# Substitutions in a minibinder against a Halanaerobiaceae nucleoid-associated protein

The target is a nucleoid-associated protein from Halanaerobiaceae.

Target sequence: MNNMDDIMGQIAVIKQRMNQLQEELKKTKVNGSDDDKIITVIVSGSGQVIDYEFDLKKIEIFDQEKLIKSLIEATNRGLTAARELEAKKKKEIVGTVDIPNIPGLF

Starting binder sequence: MSEAEEEALEFFEVTGAESDEAFERLIKQLRKLAEYKDSEEGYRFIAQLQELRSAADEGPEAWEELARRLLEQRESQ

Backbone model:
């Protein structure tokens, strides 16, 4: 009886912390850049593109194909950084509570 | 939806410019670049992106034409 109530209480704490994490991620920023650092894309921890920064001094001529490739590369890296940040935060939340070994729980 | 239209939508999704806010920020940076380099090609690219963005409400023919141009650029590298 008390063990089951403790387990359900810990599960509720994890769910609450996971919901709080989603709000925290919306306020956090990560970046992704292309290899040449011509473009940096700013992404929220929740995976929303917020802004772009171009280093105009590194661009000698307008090259549409290069810009498209750099945009895609920088954006993908920013989104990957956001996914990695979320995964790290989720592992920290699960690791801070003592969850019994219940098959299928996680 | 044609294959070309799917790839054009993928361009906006992959670059993060599918939201109005992100698109406007992308256009702002591209405009700064076009002005800094005094580049007609830069202004034409901005116009193409704005046309493609607005074509979503116009129908598949507008999307297909613009998407075809993007595919040709990818094939030529």

All structures and binding outcomes here are computational estimates, and none has been measured.

## 1. F11M, E18Q and L33V

With F11M, E18Q and L33V, the binder is predicted to bind about as strongly as the starting design, which remains the current lead. Met11 preserves the contact with target Ile68, and Gln18 reaches target Val49. Val33 keeps most of leucine's hydrophobic neighbours but loses target Leu67, so small gains and losses may cancel.

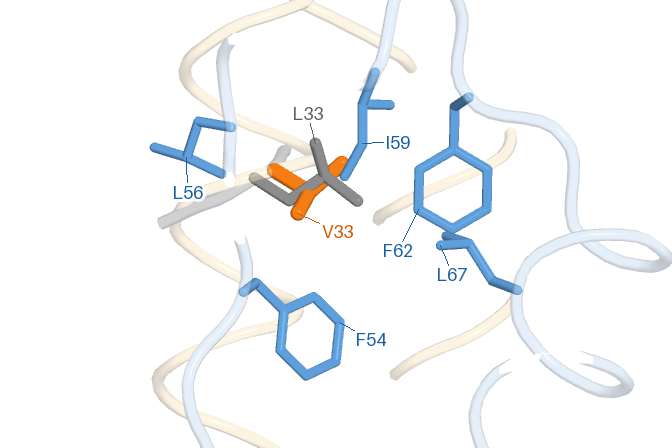
L33V (old side chain gray, new orange) beside target Phe54, Leu56, Ile59, Phe62 and Leu67 (blue). Dashes in these pictures mark polar contacts in a single prediction; the text goes by what most predictions agree on, which may be fewer bonds.

## 2. L33F and Q77V

L33F with Q77V yields a binder expected to grip far less firmly than the current lead. No reliable complex emerges. Binder Gln77 has no steady contact, which casts suspicion on position 33: leucine fits among target Phe54, Leu56, Ile59, Phe62 and Leu67, where a ring may be too bulky.

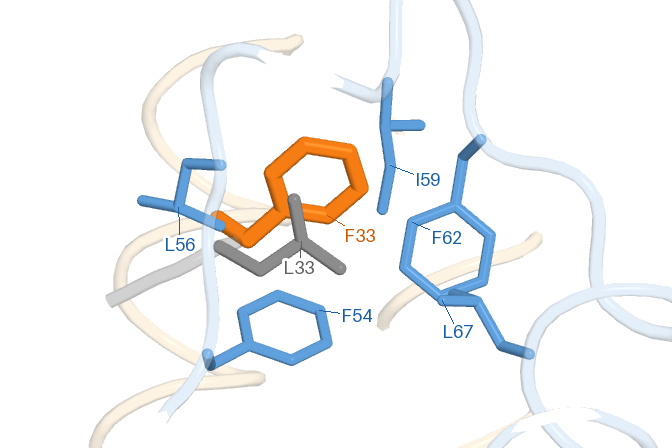
L33F with target Phe54, Leu56, Ile59, Phe62 and Leu67.

## 3. L26K and E41F

The predicted effect of L26K and E41F on affinity is strongly detrimental. The binder's placement becomes uncertain. Its Leu26 normally rests against target Tyr52 and Leu71, and burying a charge there is probably costly, although replacing Glu41 beside target Phe62 may contribute.

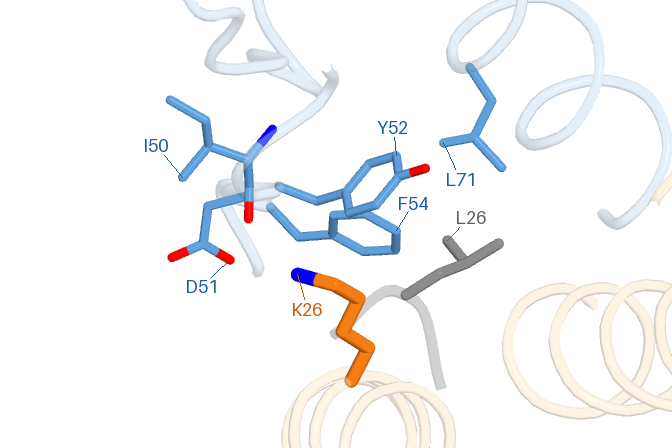
L26K, laid onto the earlier design's pose, with target Tyr52, Phe54 and Leu71.

## 4. L33F and F45L

The design carrying L33F and F45L is predicted to bind far more weakly than the current lead. It has no convincing docked arrangement. Besides possible crowding at binder position 33, Leu45 offers less surface than phenylalanine to cover target Phe62, Gln64 and Ile68.

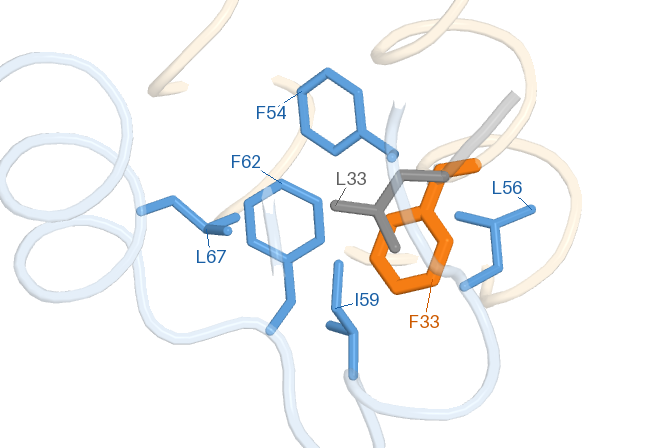
L33F amid target Phe54, Leu56, Ile59, Phe62 and Leu67.

## 5. R25W, Q29M and E41N

R25W, Q29M and E41N yield a much looser predicted grip. The binding geometry is unresolved. In the current lead, Arg25 forms a salt bridge with target Asp51 and a hydrogen bond to the Ile50 backbone, while Gln29 bonds to the backbone of target Tyr52 and Phe54. Largely nonpolar replacements probably cannot satisfy this strand edge.

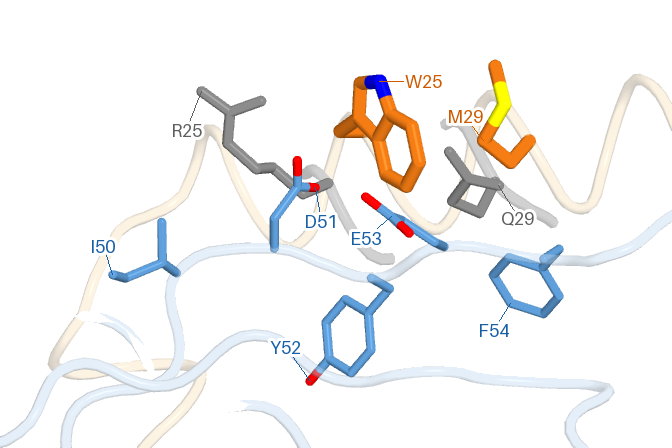
R25W and Q29M along target residues Ile50 to Phe54.

## 6. A22G and E41Q

For A22G with E41Q, the computed effect on affinity is highly unfavorable. The contacts explain little: Gln41 still meets target Phe62, and Gly22 loses only a glancing contact with target Val49. Glycine's flexibility may destabilize the binder's second helix.

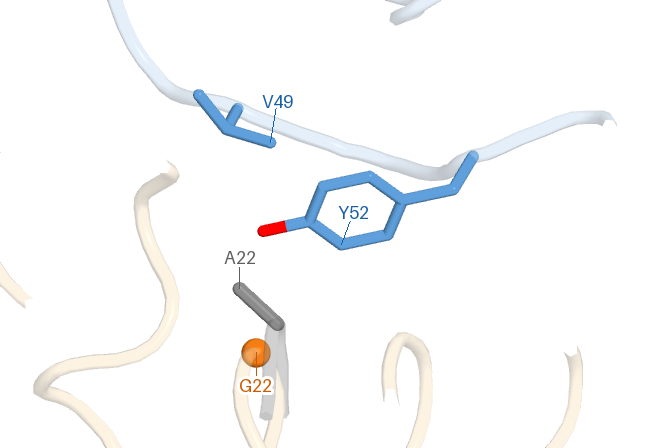
A22G near target Val49 and Tyr52.

## 7. Y36F, F45L and Q77D

Combining Y36F, F45L and Q77D gives far weaker predicted binding than the current lead. The complex cannot be modelled with confidence. Phe36 retains the ring that lies against target Leu56, and binder position 77 has no steady partner, so shrinking Phe45 is a plausible, though unisolated, cause.

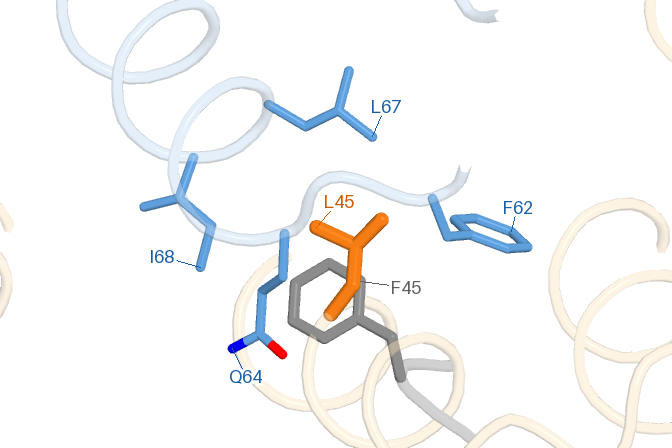
F45L with target Phe62, Gln64, Leu67 and Ile68.

## 8. L33Y and S76D

L33Y with S76D yields a binder expected to hold the target much less firmly. Again no dependable pose is found. Binder Ser76 makes no lasting contact, whereas Tyr33 would bring both a ring and a hydroxyl into a hydrophobic cluster.

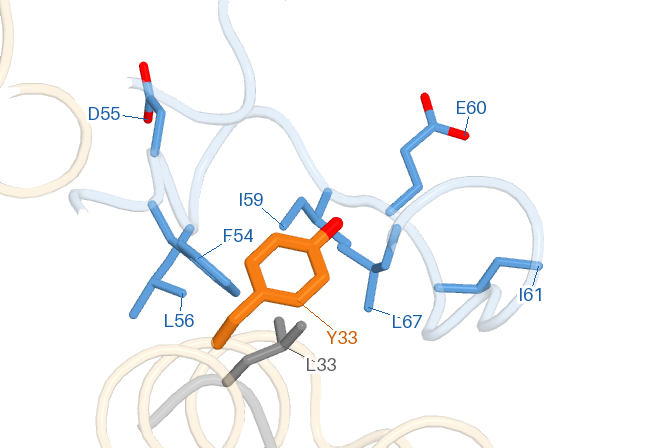
L33Y, laid onto the earlier design's pose, with target Phe54, Leu56, Ile59 and Leu67.

## 9. M1S and T15I

The predicted effect of M1S and T15I on affinity is beneficial, and this design becomes the current lead. Binder Thr15 gives up backbone hydrogen bonding with target Tyr52 and Thr75, and neither new residue touches the target steadily. The contacts therefore do not explain the gain.

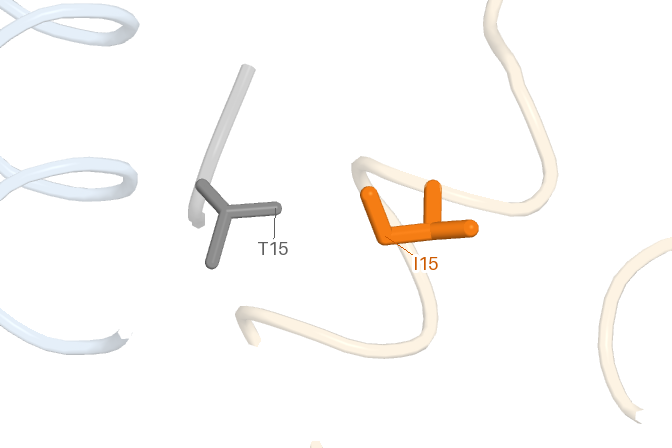
T15I, with the old binder laid onto the new pose and no target residue close enough to be drawn.

## 10. A8M, E18Q and K37F

With A8M, E18Q and K37F added, the binder is predicted to bind more strongly and becomes the current lead. Met8 reaches target Ile68, and Gln18 trades a hydrogen bond with target Tyr52 for contact with Val49. Phe37 gives up lysine's backbone hydrogen bonds to target Ile59 and Glu60 but lies along the loop from Ile59 to Phe62.

Elsewhere, binder Ala34 meets target Phe62 and binder Glu41 bonds to the Gln64 backbone, while contacts with target Leu56 and the Phe54 backbone lapse. Broader hydrophobic packing plausibly outweighs these losses, but no single substitution can be credited.

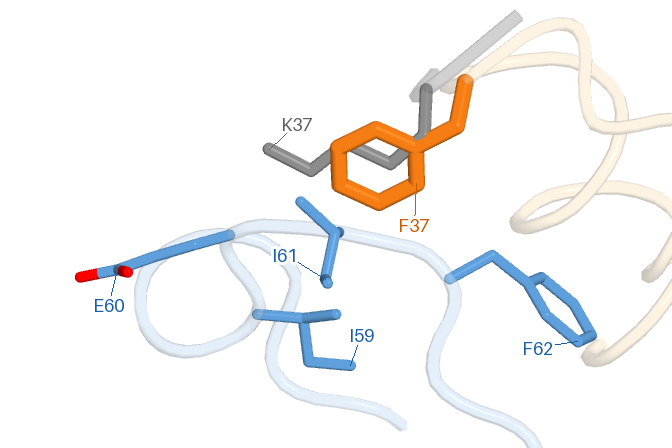
K37F with target Ile59, Glu60, Ile61 and Phe62.

## 11. Y36K and S39T

Y36K with S39T yields a binder expected to grip about as firmly as the current lead, which is retained. Unlike the now disengaged tyrosine, Lys36 bonds to the backbone of target Leu56 and Ile59. However, Thr39 only grazes target Phe62, and the recently gained contacts of binder Ala34 and Glu41 disappear, possibly offsetting the new bonds.

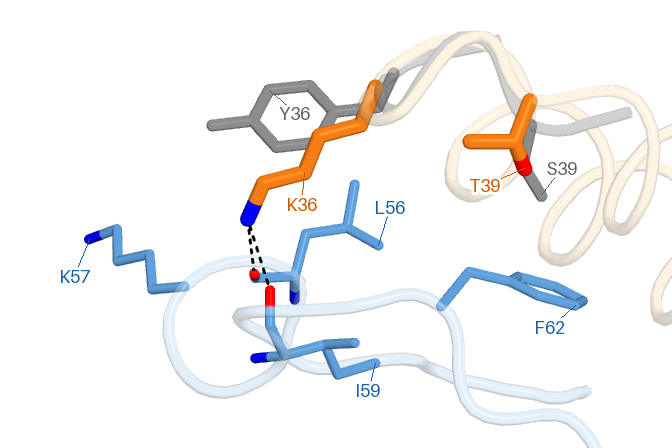
Y36K and S39T with target Leu56, Lys57, Ile59 and Phe62.

## 12. E10R and L33V

The modelled effect of E10R and L33V on affinity is detrimental. Arg10 loses glutamate's hydrogen bond to target Asn76 and only brushes Ile72, while Val33 exchanges target Leu67 for Leu56. Valine was tolerated in design 1, which points toward Arg10, although the background differs.

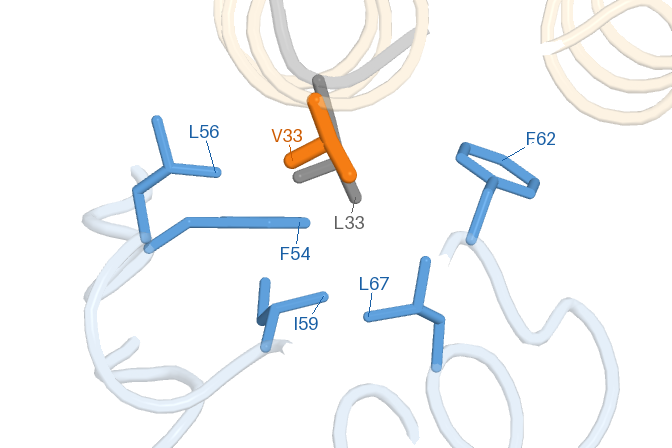
L33V with target Phe54, Leu56, Ile59, Phe62 and Leu67.

## 13. E5F and Y36K

The design with E5F and Y36K is predicted to bind about as strongly as the current lead, and is not carried forward. Phe5 finds no steady partner. Lys36 repeats its backbone bonds to target Leu56 and Ile59, and binder Ala34 and Glu41 again disengage, suggesting that lysine redistributes contacts without net benefit.

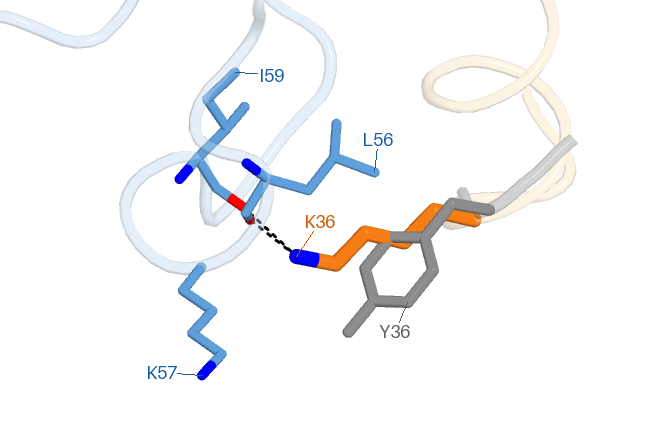
Y36K with target Leu56, Lys57 and Ile59.

## 14. A22G and F45P

A22G with F45P yields a looser predicted grip than the current lead. Gly22 merely skims target Val49, against which alanine packs. Pro45 keeps target Gln64 but loses Phe62 and Ile68. Both residues also tend to disrupt helices, so poorer packing and poorer stability may each contribute.

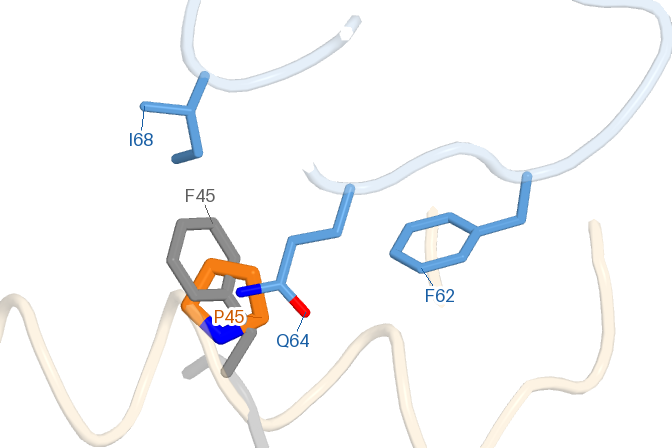
F45P with target Phe62, Gln64 and Ile68.

## 15. Q18W and R25I

For Q18W with R25I, the expected effect on affinity is severely detrimental. Trp18 adds contact with target Tyr52, but Ile25, though still touching target Asp51, forms neither the salt bridge nor the bond to the Ile50 backbone. Together with design 5, this suggests that arginine's polar interactions matter.

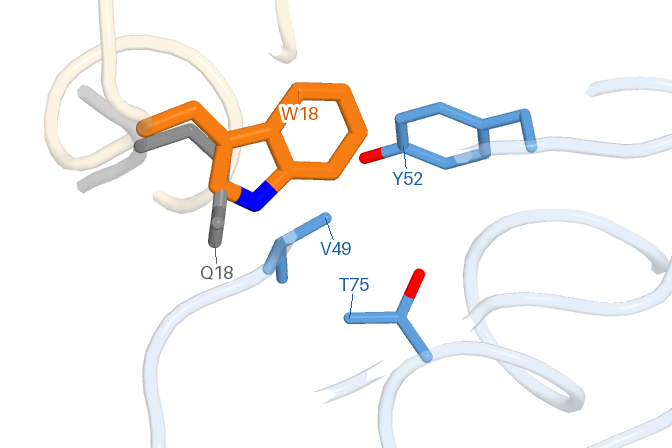
Q18W with target Val49, Tyr52 and Thr75.

## 16. F11M, Q29L and L33V

With F11M, Q29L and L33V, predicted binding is far weaker than that of the current lead. Met11 keeps target Ile68, Leu71 and Ile72, Leu29 keeps Tyr52 and Phe54, and Val33 loses Leu67. Binder Arg25 and Glu41 also lose their bonds to the target backbone. Because F11M and L33V were tolerated in design 1, loss of the Gln29 amide is the likeliest cause, though the retained packing leaves the mechanism unclear.

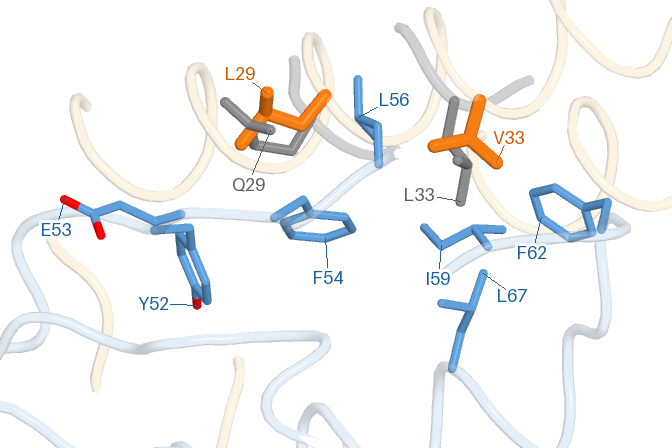
Q29L and L33V with target Tyr52, Phe54, Leu56, Ile59, Phe62 and Leu67.

## What the target asks of a binder

Design 10 is the best overall, carrying M1S, A8M, T15I, E18Q and K37F. Its modelled interface is confident, and its predicted binding is far stronger than that of the starting design.

Final binder sequence: SSEAEEEMLEFFEVIGAQSDEAFERLIKQLRKLAEYFDSEEGYRFIAQLQELRSAADEGPEAWEELARRLLEQRESQ

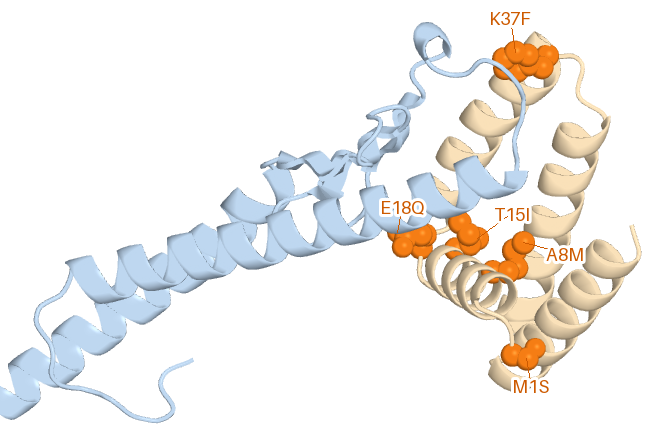
The final complex, with the target pale blue, the binder pale orange and side chains that differ from the start as orange spheres.

The predictions favor broad hydrophobic coverage bordered by polar anchors, though every design combines substitutions and individual roles are inferred. Binder Leu26, Leu30 and Leu33 cover the target surface around Phe54, while Phe37 and Phe45 flank target Phe62. Binder Met8 and Phe11 lie against the target helix at Ile68, with Phe11 extending to Leu71 and Ile72. The favored polar residues are Arg25 opposite target Asp51, Gln29 beside target Tyr52 and Phe54, and Glu10 near target Asn76. Binder Arg74 adds a salt bridge to target Glu65.

The same predictions argue against aromatic rings at binder position 33, lysine at 26, nonpolar replacements at 25 or 29, glycine at 22, and leucine or proline at 45. Extra backbone hydrogen bonds from Lys36 bring no expected gain.